A minibinder against universal stress protein

The binder covered a surface of universal stress protein made of an exposed strand near the end of the chain and a neighbouring helix. The 91-residue minibinder paired its fourth strand with that strand and laid its first helix alongside.

Target sequence: MDQEYQNILVPVDGSKESELALERAIFVAKRNGAHVDVLNVIDTRAMAYNFAGMSDGSIAYQLVDKSKEYLSKLLKTAKDKNDFDNMDIHIRLGNPKTIISFDFIHDHHNDMIMIGASGLSRMQRAVMGSVTSYVKRNAPVDVLVVRTAVDQ

Starting binder: DYNDLVVVKLGKGKYKLDFYSEKYGVLITIEVDGEKDNIDMEITQLKPSKENFKKAFKVTNLEALLMKKLAKGEITIEELKKEVEKWLEEN

Predicted structure:
């Protein structure tokens, strides 16, 4: 008797733990015939603060282009190394906490979030990242946090 | 092969499960709140292994289902532990 997840959301931010969570999601999704949505959220609060002196949108386009390149590599790796192509990549601009917990799921109807314990700002292995903590507390779907005790 | 399964009541309809499996090299934590339809789960791999993650994911799904039943009062902690132990003997 099993809970069968069919539409898994995997937020990624370039960190090793987020990419581990994705690799694990692909592995279980391949077995179950499930779909994987890979999401990178560009945090616009940090972007707005750093770009206060810039008047065009060129930095935003650059970040989106870099994110597209990054996500396309993840898609290619899933296809080449894991023979898995039931996967879509997505970019959003905004607050990662609320986009991952509510907005994306509302639009895409994911029934599970698989997320790394920490993101790029991880300083200690015991520390849960602030985005992950928020998602665990607030998301209206099942959340699986993926972590390793050793990060070599 | 050592396994350790601890289930504690945190409050009315609220439970936490901690599961360690030496065989699969994982720590699993599950929290349930009977007032919510969804559940929080965590898998910590002590040794990176895709094959062991597959087993860990399967037992996590079983434990999550049982924890939801526990939070609804449909089973007891003892019944939950018995079902998990049965699964471990078969896998």
């Amino acid at each position: 008797m099993d809970q069968e997840y069919q539409n898994i959301l995997v937020p990624v931010d370039g960190s090793k733990e987020s990419e581990l969570a994705l690799e694990r999601a692909i592995f279980v999704a391949k077995r179950n015939g499930a779909h994987v949505d890979v999401l990178n959220v560009i945090d616009t609060r940090a972007m707005a603060y750093n770009f206060a002196g810039m008047s065009d949108g060129s930095i935003a386009y650059q970040l989106v282009d870099k994110s597209k390149e990054y996500l396309s590599k993840l898609l290619k790796t899933a296809k080449d190394k894991n023979d898995f192509d039931n996967m879509d990549i997505h970019i959003r601009l905004g607050n990662p906490k609320t986009i991952i917990s509510f907005d994306f799921i509302h639009d895409h109807h994911n029934d599970m979030i698989m997320i790394g314990a920490s993101g790029l700002s991880r300083m200690q292995r015991a520390v849960m990242g602030s985005v992950t903590s928020y998602v665990k507390r607030n998301a209206p779907v099942d959340v699986l946090v993926v972590r390793t005790a050793v990060d070599q | 092969d050592y396994n350790d399964l601890v289930v504690v009541k945190l409050g009315k309809g609220k439970y936490k499960l901690d599961f360690y499996s030496e065989k699969y090299g994982v720590l699993i934590t599950i929290e349930v709140d009977g007032e919510k339809d969804n559940i929080d789960m965590e898998i910590t791999q002590l040794k990176p292994s895709k094959e062991n993650f597959k087993k860990a994911f399967k037992v996590t799904n079983l434990e999550a289902l049982l924890m939801k039943k526990l939070a609804k009062g449909e089973i007891t902690i003892e019944e939950l532990k018995k079902e998990v132990e049965k699964w471990l003997e078969e896998n």

All structures and mutation effects were inferred from computed predictions, not measured. Each candidate was made from the best design so far and compared with it.

1. With K54L, recognition of the target was predicted to improve greatly. Lys54 in the binder's helix had rested on target Phe27, its positive charge close to that of target Arg31. Leucine packed against both, and binder Phe57 gained contact with target Tyr5. Trading charge repulsion for nonpolar packing probably explained the gain. The mutation was kept.

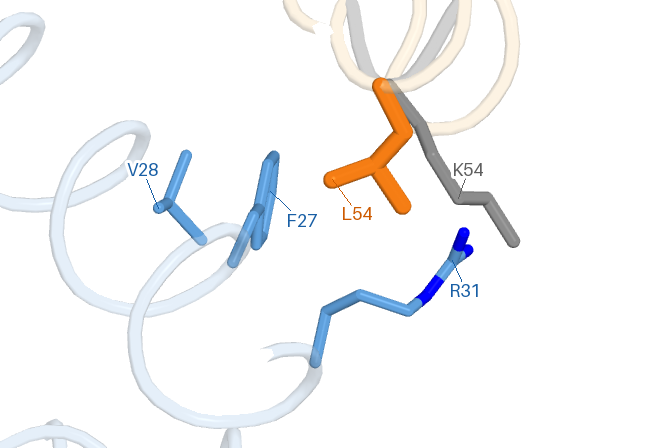
K54L beside target Phe27, Val28 and Arg31, with the old side chain gray, the new one orange and target residues blue. The close-ups each come from a single predicted structure, whose polar contacts are dashed; a bond that most other predictions lack is treated as absent in the text.

2. In this binder, K50E boosted predicted binding. Lysine and glutamate at this helix position both lay against target Phe27, and binder Asn61 lost a hydrogen bond to the backbone of target Gln3. These contacts did not explain why reversing the charge helped. Glu50 was carried forward.

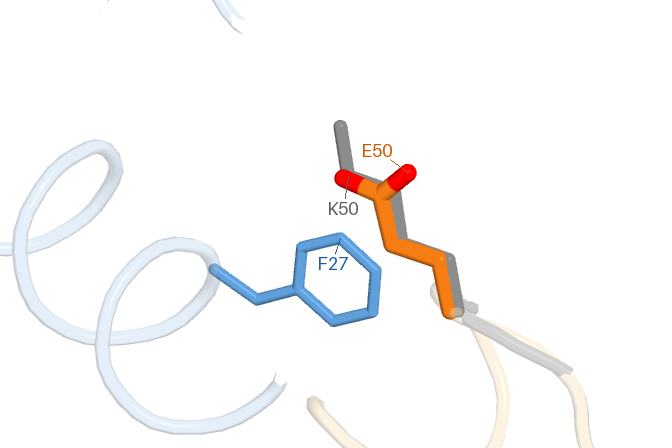
K50E beside target Phe27.

3. I39K/L54M seemed to hurt modelled binding badly. Binder Ile39 had packed on target Asp142 and paired its backbone with target Val143, while binder Leu54 had covered target Phe27 and Val28. The candidate could not be placed reliably on the target, and the two mutations' effects could not be separated.

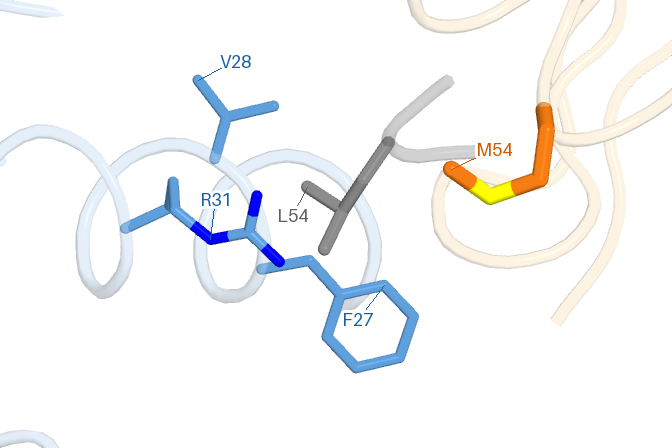
L54M laid onto the earlier design's pose, near target Phe27, Val28 and Arg31.

4. For I39E/Q45H, the result was a large loss of predicted binding. The mutations sat at opposite ends of the binder's pairing strand, where Gln45 had hydrogen-bonded to target Arg24 and, through its backbone, to target Arg147, Thr148 and Ala149. No dependable complex emerged, and either mutation might have unsettled the pairing.

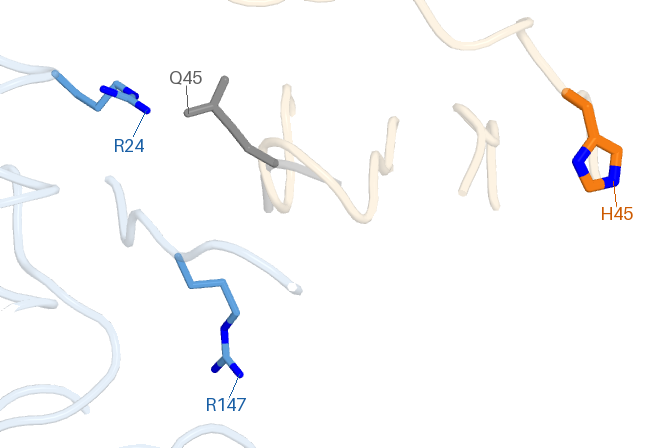
Q45H laid onto the earlier design's pose, near target Arg24 and Arg147.

5. With M41K, recognition was predicted to deteriorate sharply. Met41, midway along the binder's strand, had packed against target Asp142 and Leu144 and made backbone hydrogen bonds with target Val143 and Val145. The new binding position was uncertain. In this sequence, a charge beside the target's leucine may have been hard to accommodate.

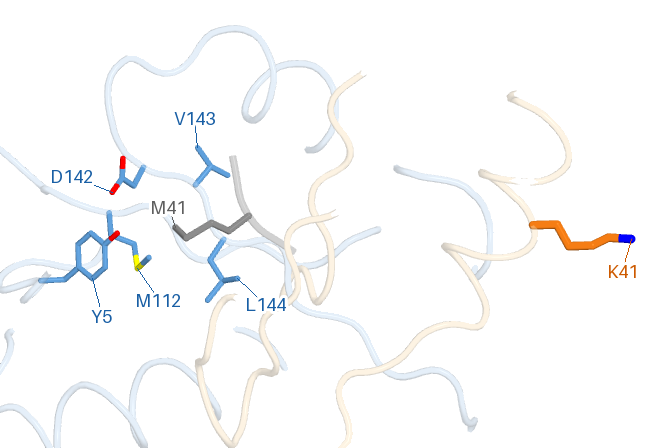
M41K laid onto the earlier design's pose, near target Tyr5, Met112, Asp142 and Leu144.

6. D37L/K68Q greatly reduced predicted binding. Asp37 in a binder loop had only grazed target Asp142, whereas Lys68 in the binder's helix had formed a salt bridge with it. Neutral glutamine could not supply that charge pair, a plausible cost, but the complex was unreliable and neither mutation was tested alone.

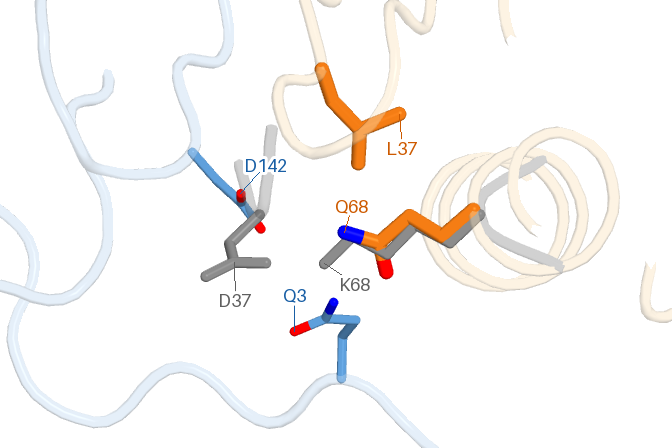
D37L/K68Q laid onto the earlier design's pose, near target Gln3 and Asp142.

7. K36Y/E50D appeared to hurt computed binding severely. Lys36 in a binder loop had brushed target Arg137, and tyrosine found no lasting contact. Binder Asp50 still touched target Phe27 and added a salt bridge to target Arg24. However, binder Phe53 lost target Met114, and binder Leu54 exchanged target Val28 for Arg31. The lost nonpolar packing may have outweighed the new charge pair.

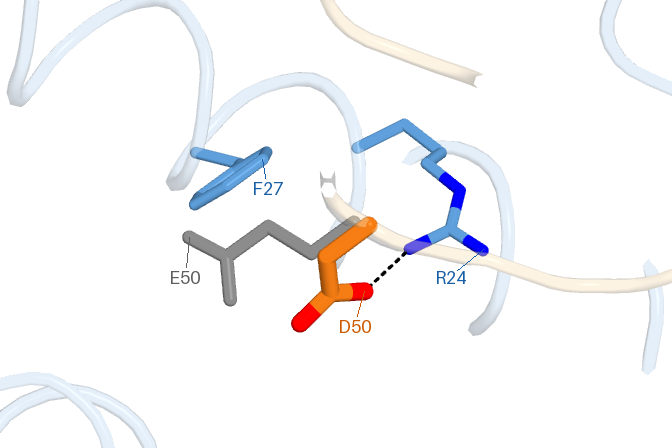
E50D beside target Arg24 and Phe27.

8. For L65K, predicted binding fell below that of the best design so far. Leu65 in the binder's helix had held no consistent target contact. Lysine reached target Asp2 and formed a salt bridge, and binder Leu54 picked up target Arg31. These added contacts left the loss unexplained.

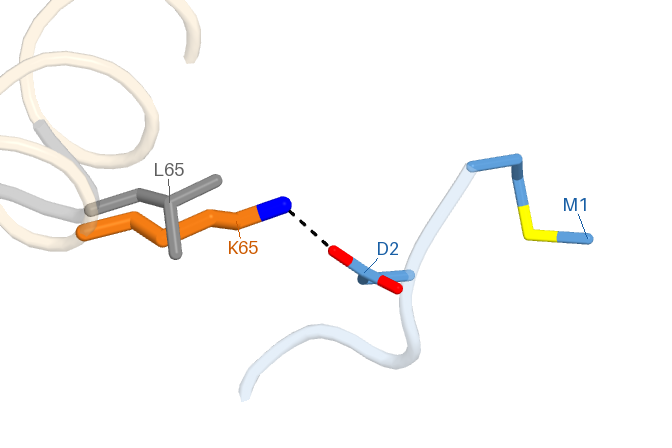
L65K beside target Met1 and Asp2.

9. With D40L, recognition was expected to continue about unaltered. Asp40 on the binder's strand had formed a salt bridge with target Lys136. Leucine instead packed against target Lys136 and Val143, and binder Leu62 met target Met1. Nonpolar contact apparently made up for the charge pair, but the mutation was not kept.

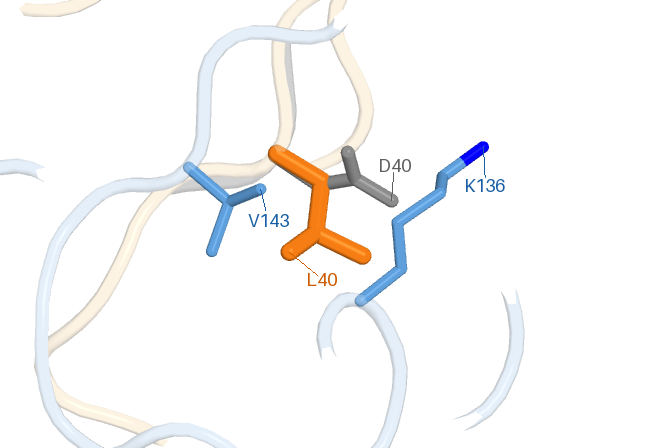
D40L beside target Lys136 and Val143.

10. In this binder, I39N sharply reduced predicted binding. Isoleucine had lain against target Asp142 at the start of the strand pairing, and with asparagine no trustworthy arrangement was found. Asparagine is polar and less suited to strands, so it may have weakened the binder's edge. This suggested that position 39 could also have contributed to the losses in candidates 3 and 4.

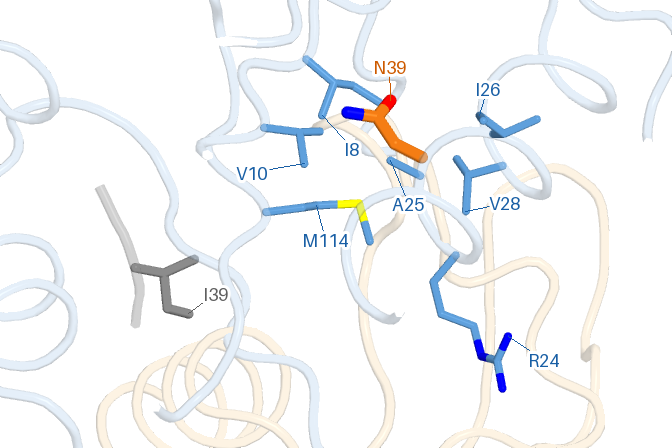
I39N laid onto the earlier design's pose, with target Ile8, Val10, Arg24, Val28 and Met114 among the residues drawn.

11. T44F seemed to hurt modelled binding. Thr44 on the binder's strand had touched target Arg147. Phenylalanine spread across target Arg147, Thr148 and Ala149, and binder Leu54 gained target Arg31. The wider contact brought no benefit and offered no clear reason for the decline.

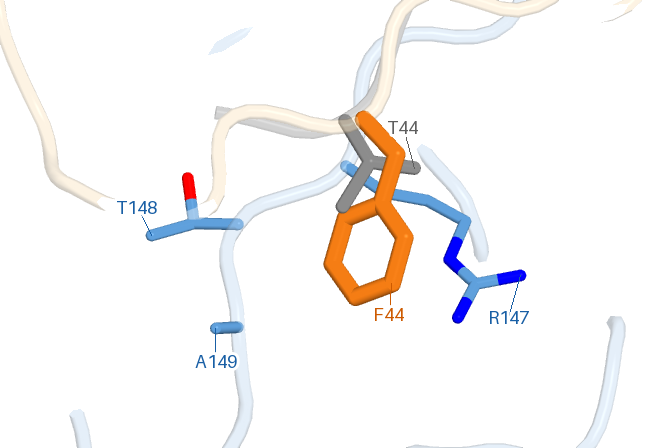
T44F beside target Arg147, Thr148 and Ala149.

12. For L65R, the result was a loss of computed binding. Neither side chain at this helix position engaged the target consistently. Binder Leu54 gained target Arg31, but binder Gln45 lost a backbone hydrogen bond to target Thr148, and binder Pro48 left target Val150. Any cost was therefore probably indirect.

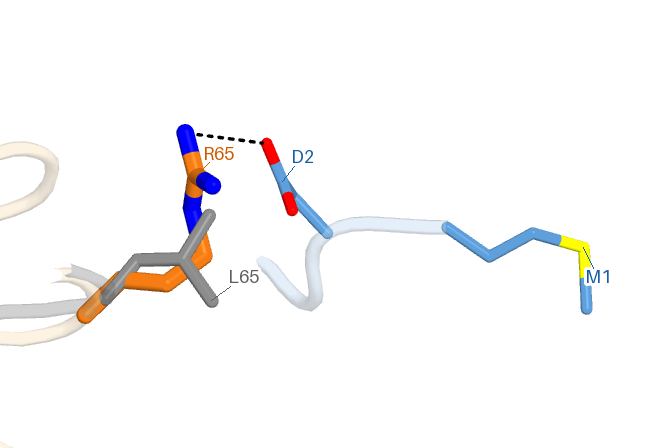
L65R with target Met1 and Asp2.

13. With D40V/L65K, recognition was predicted to improve. Binder Val40 kept the packing against target Lys136 without the salt bridge, and binder Lys65 found no stable partner. Binder Leu54 gained target Arg31, while binder Met41 lost target Asp142. Since L65K alone had hurt, valine was the likelier contributor, perhaps because its branching near the backbone suits a strand better than aspartate or leucine does. Both mutations were kept.

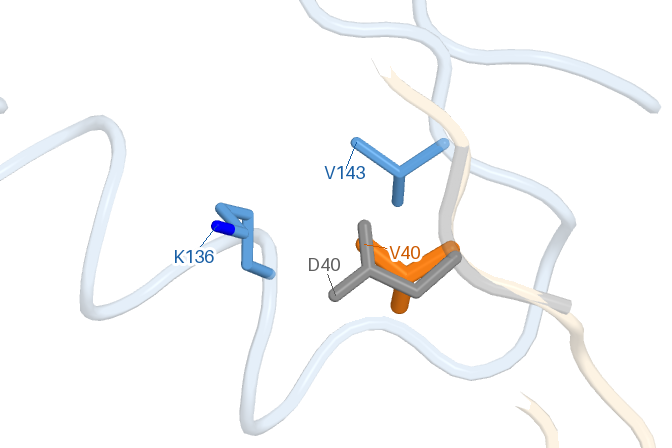
D40V beside target Lys136 and Val143.

14. I39L/M41F reduced predicted binding. Both strand positions kept their backbone hydrogen bonds, but binder Leu39 no longer packed on target Asp142. Binder Phe41 added target Met112, while binder Phe53 lost target Val28 and Val146 and binder Lys68 lost its salt bridge. The larger ring may have displaced the binder's helix, although its effect was not isolated.

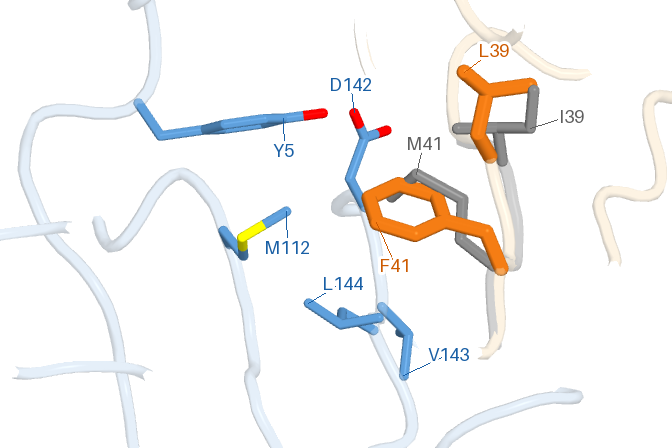
I39L/M41F beside target Tyr5, Met112, Asp142, Val143 and Leu144.

15. F57V appeared to hurt modelled binding greatly. Phe57 had reached from the binder's helix to target Tyr5, Val28, Met112 and Leu144. Valine retained only Val28 of these, and binder Phe53 lost target Val146. The smaller side chain probably left this hydrophobic patch underfilled.

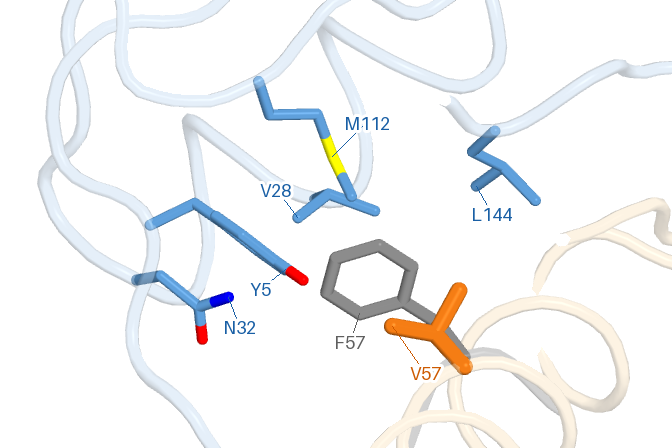
F57V among target Tyr5, Val28, Asn32, Met112 and Leu144.

16. For I39V/K58E, the result was a gain in predicted binding over the best design so far. Binder Val39 preserved isoleucine's contacts with target Asp142 and Val143, and helix position 58 had no persistent target contact before or after. Binder Gln45 gained packing on target Arg24 and a hydrogen bond to the backbone of target Arg147. Binder Lys58 had been near target Arg31 in the starting design, so reversing its charge may have eased repulsion, but neither mutation could be credited alone. Both were carried forward.

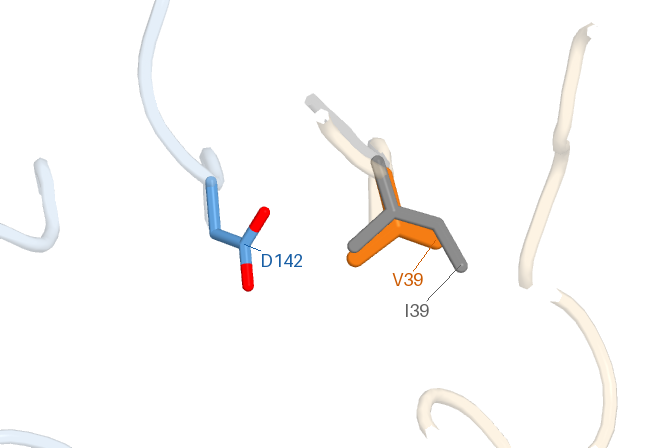
I39V beside target Asp142.

17. With M41K in this background, recognition was predicted to stay about the same. Lysine preserved the strand pairing and the packing on target Leu144, and hydrogen-bonded to target Tyr5, while binder Lys68 lost its salt bridge to target Asp142. The contrast with candidate 5 suggested that the intervening mutations had made the interface more tolerant. Met41 was retained.

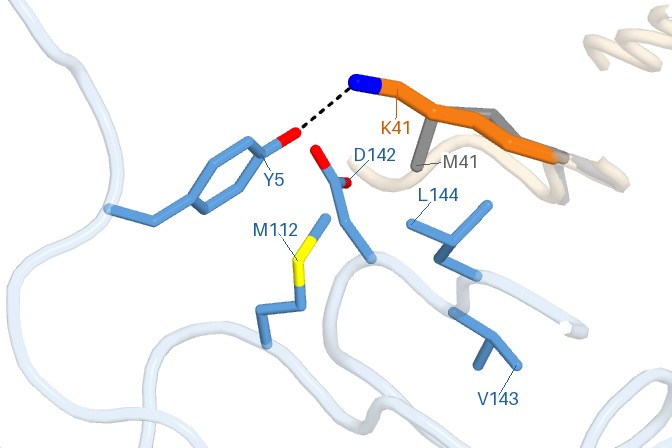
M41K beside target Tyr5, Met112, Asp142, Val143 and Leu144.

18. P48E/F53I greatly reduced predicted binding. Phe53 in the binder's helix had contacted target Arg24, Val28, Met114 and Val146, and isoleucine kept only the first. Binder loop residue 48 went from skimming target Arg24 and Thr148 to packing on target Val150. Binder Gln45 and Glu50 also lost contacts, and new ones, including a salt bridge from binder Glu58 to target Arg31, did not compensate. Losing the ring was the likely cause, though it was not tested alone.

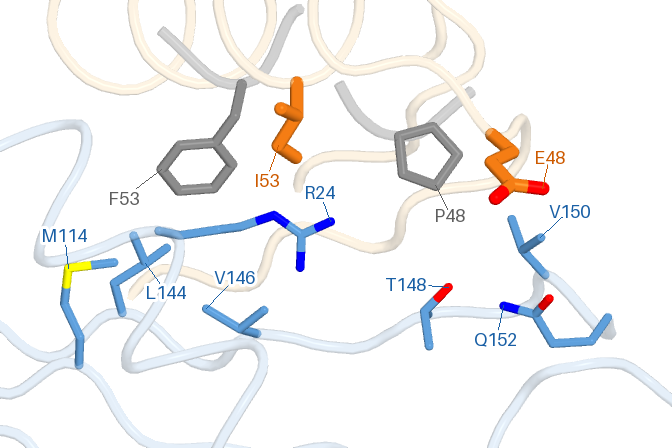
P48E/F53I with target Arg24, Met114, Val146, Thr148 and Val150 among the residues drawn.

The best design overall was candidate 16, carrying I39V/D40V/K50E/K54L/K58E/L65K. Its interface was modelled with confidence, and its predicted binding was far better than that of the start.

Final binder: DYNDLVVVKLGKGKYKLDFYSEKYGVLITIEVDGEKDNVVMEITQLKPSEENFLKAFEVTNLEAKLMKKLAKGEITIEELKKEVEKWLEEN

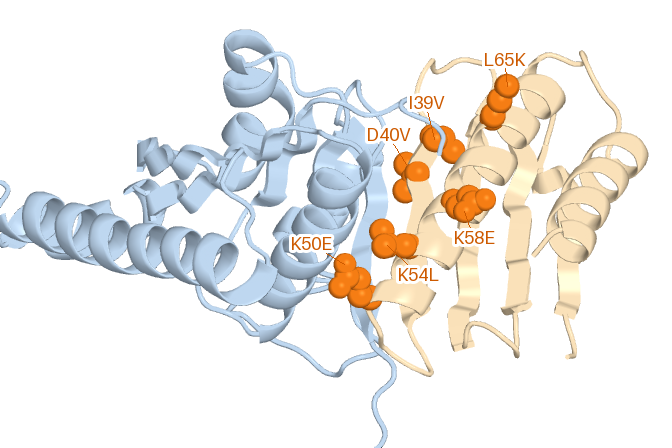
The final complex, with the target pale blue, the binder pale orange and side chains that differ from the start as orange spheres.

The predictions favored a binder whose residues 39 to 45 paired with the target backbone from Val143 to Ala149. Along that binder strand, they favored valine or isoleucine at 39, valine at 40, methionine at 41 and threonine over phenylalanine at 44, with Glu42 meeting target Arg147 and Gln45 meeting target Arg24. In the binder's helix, they favored large aromatic side chains at 53 and 57 over the hydrophobic patch around target Val28, leucine at 54 and glutamate at 50 against target Phe27. The best design also retained binder Lys68 opposite target Asp142.

The predictions argued against polar or charged residues at binder position 39, positive charge beside target Arg31, and smaller replacements for the two phenylalanines. Lysine at binder position 41 was tolerated in only one of two backgrounds, and an extra salt bridge or a wider contact was no guarantee of better predicted binding.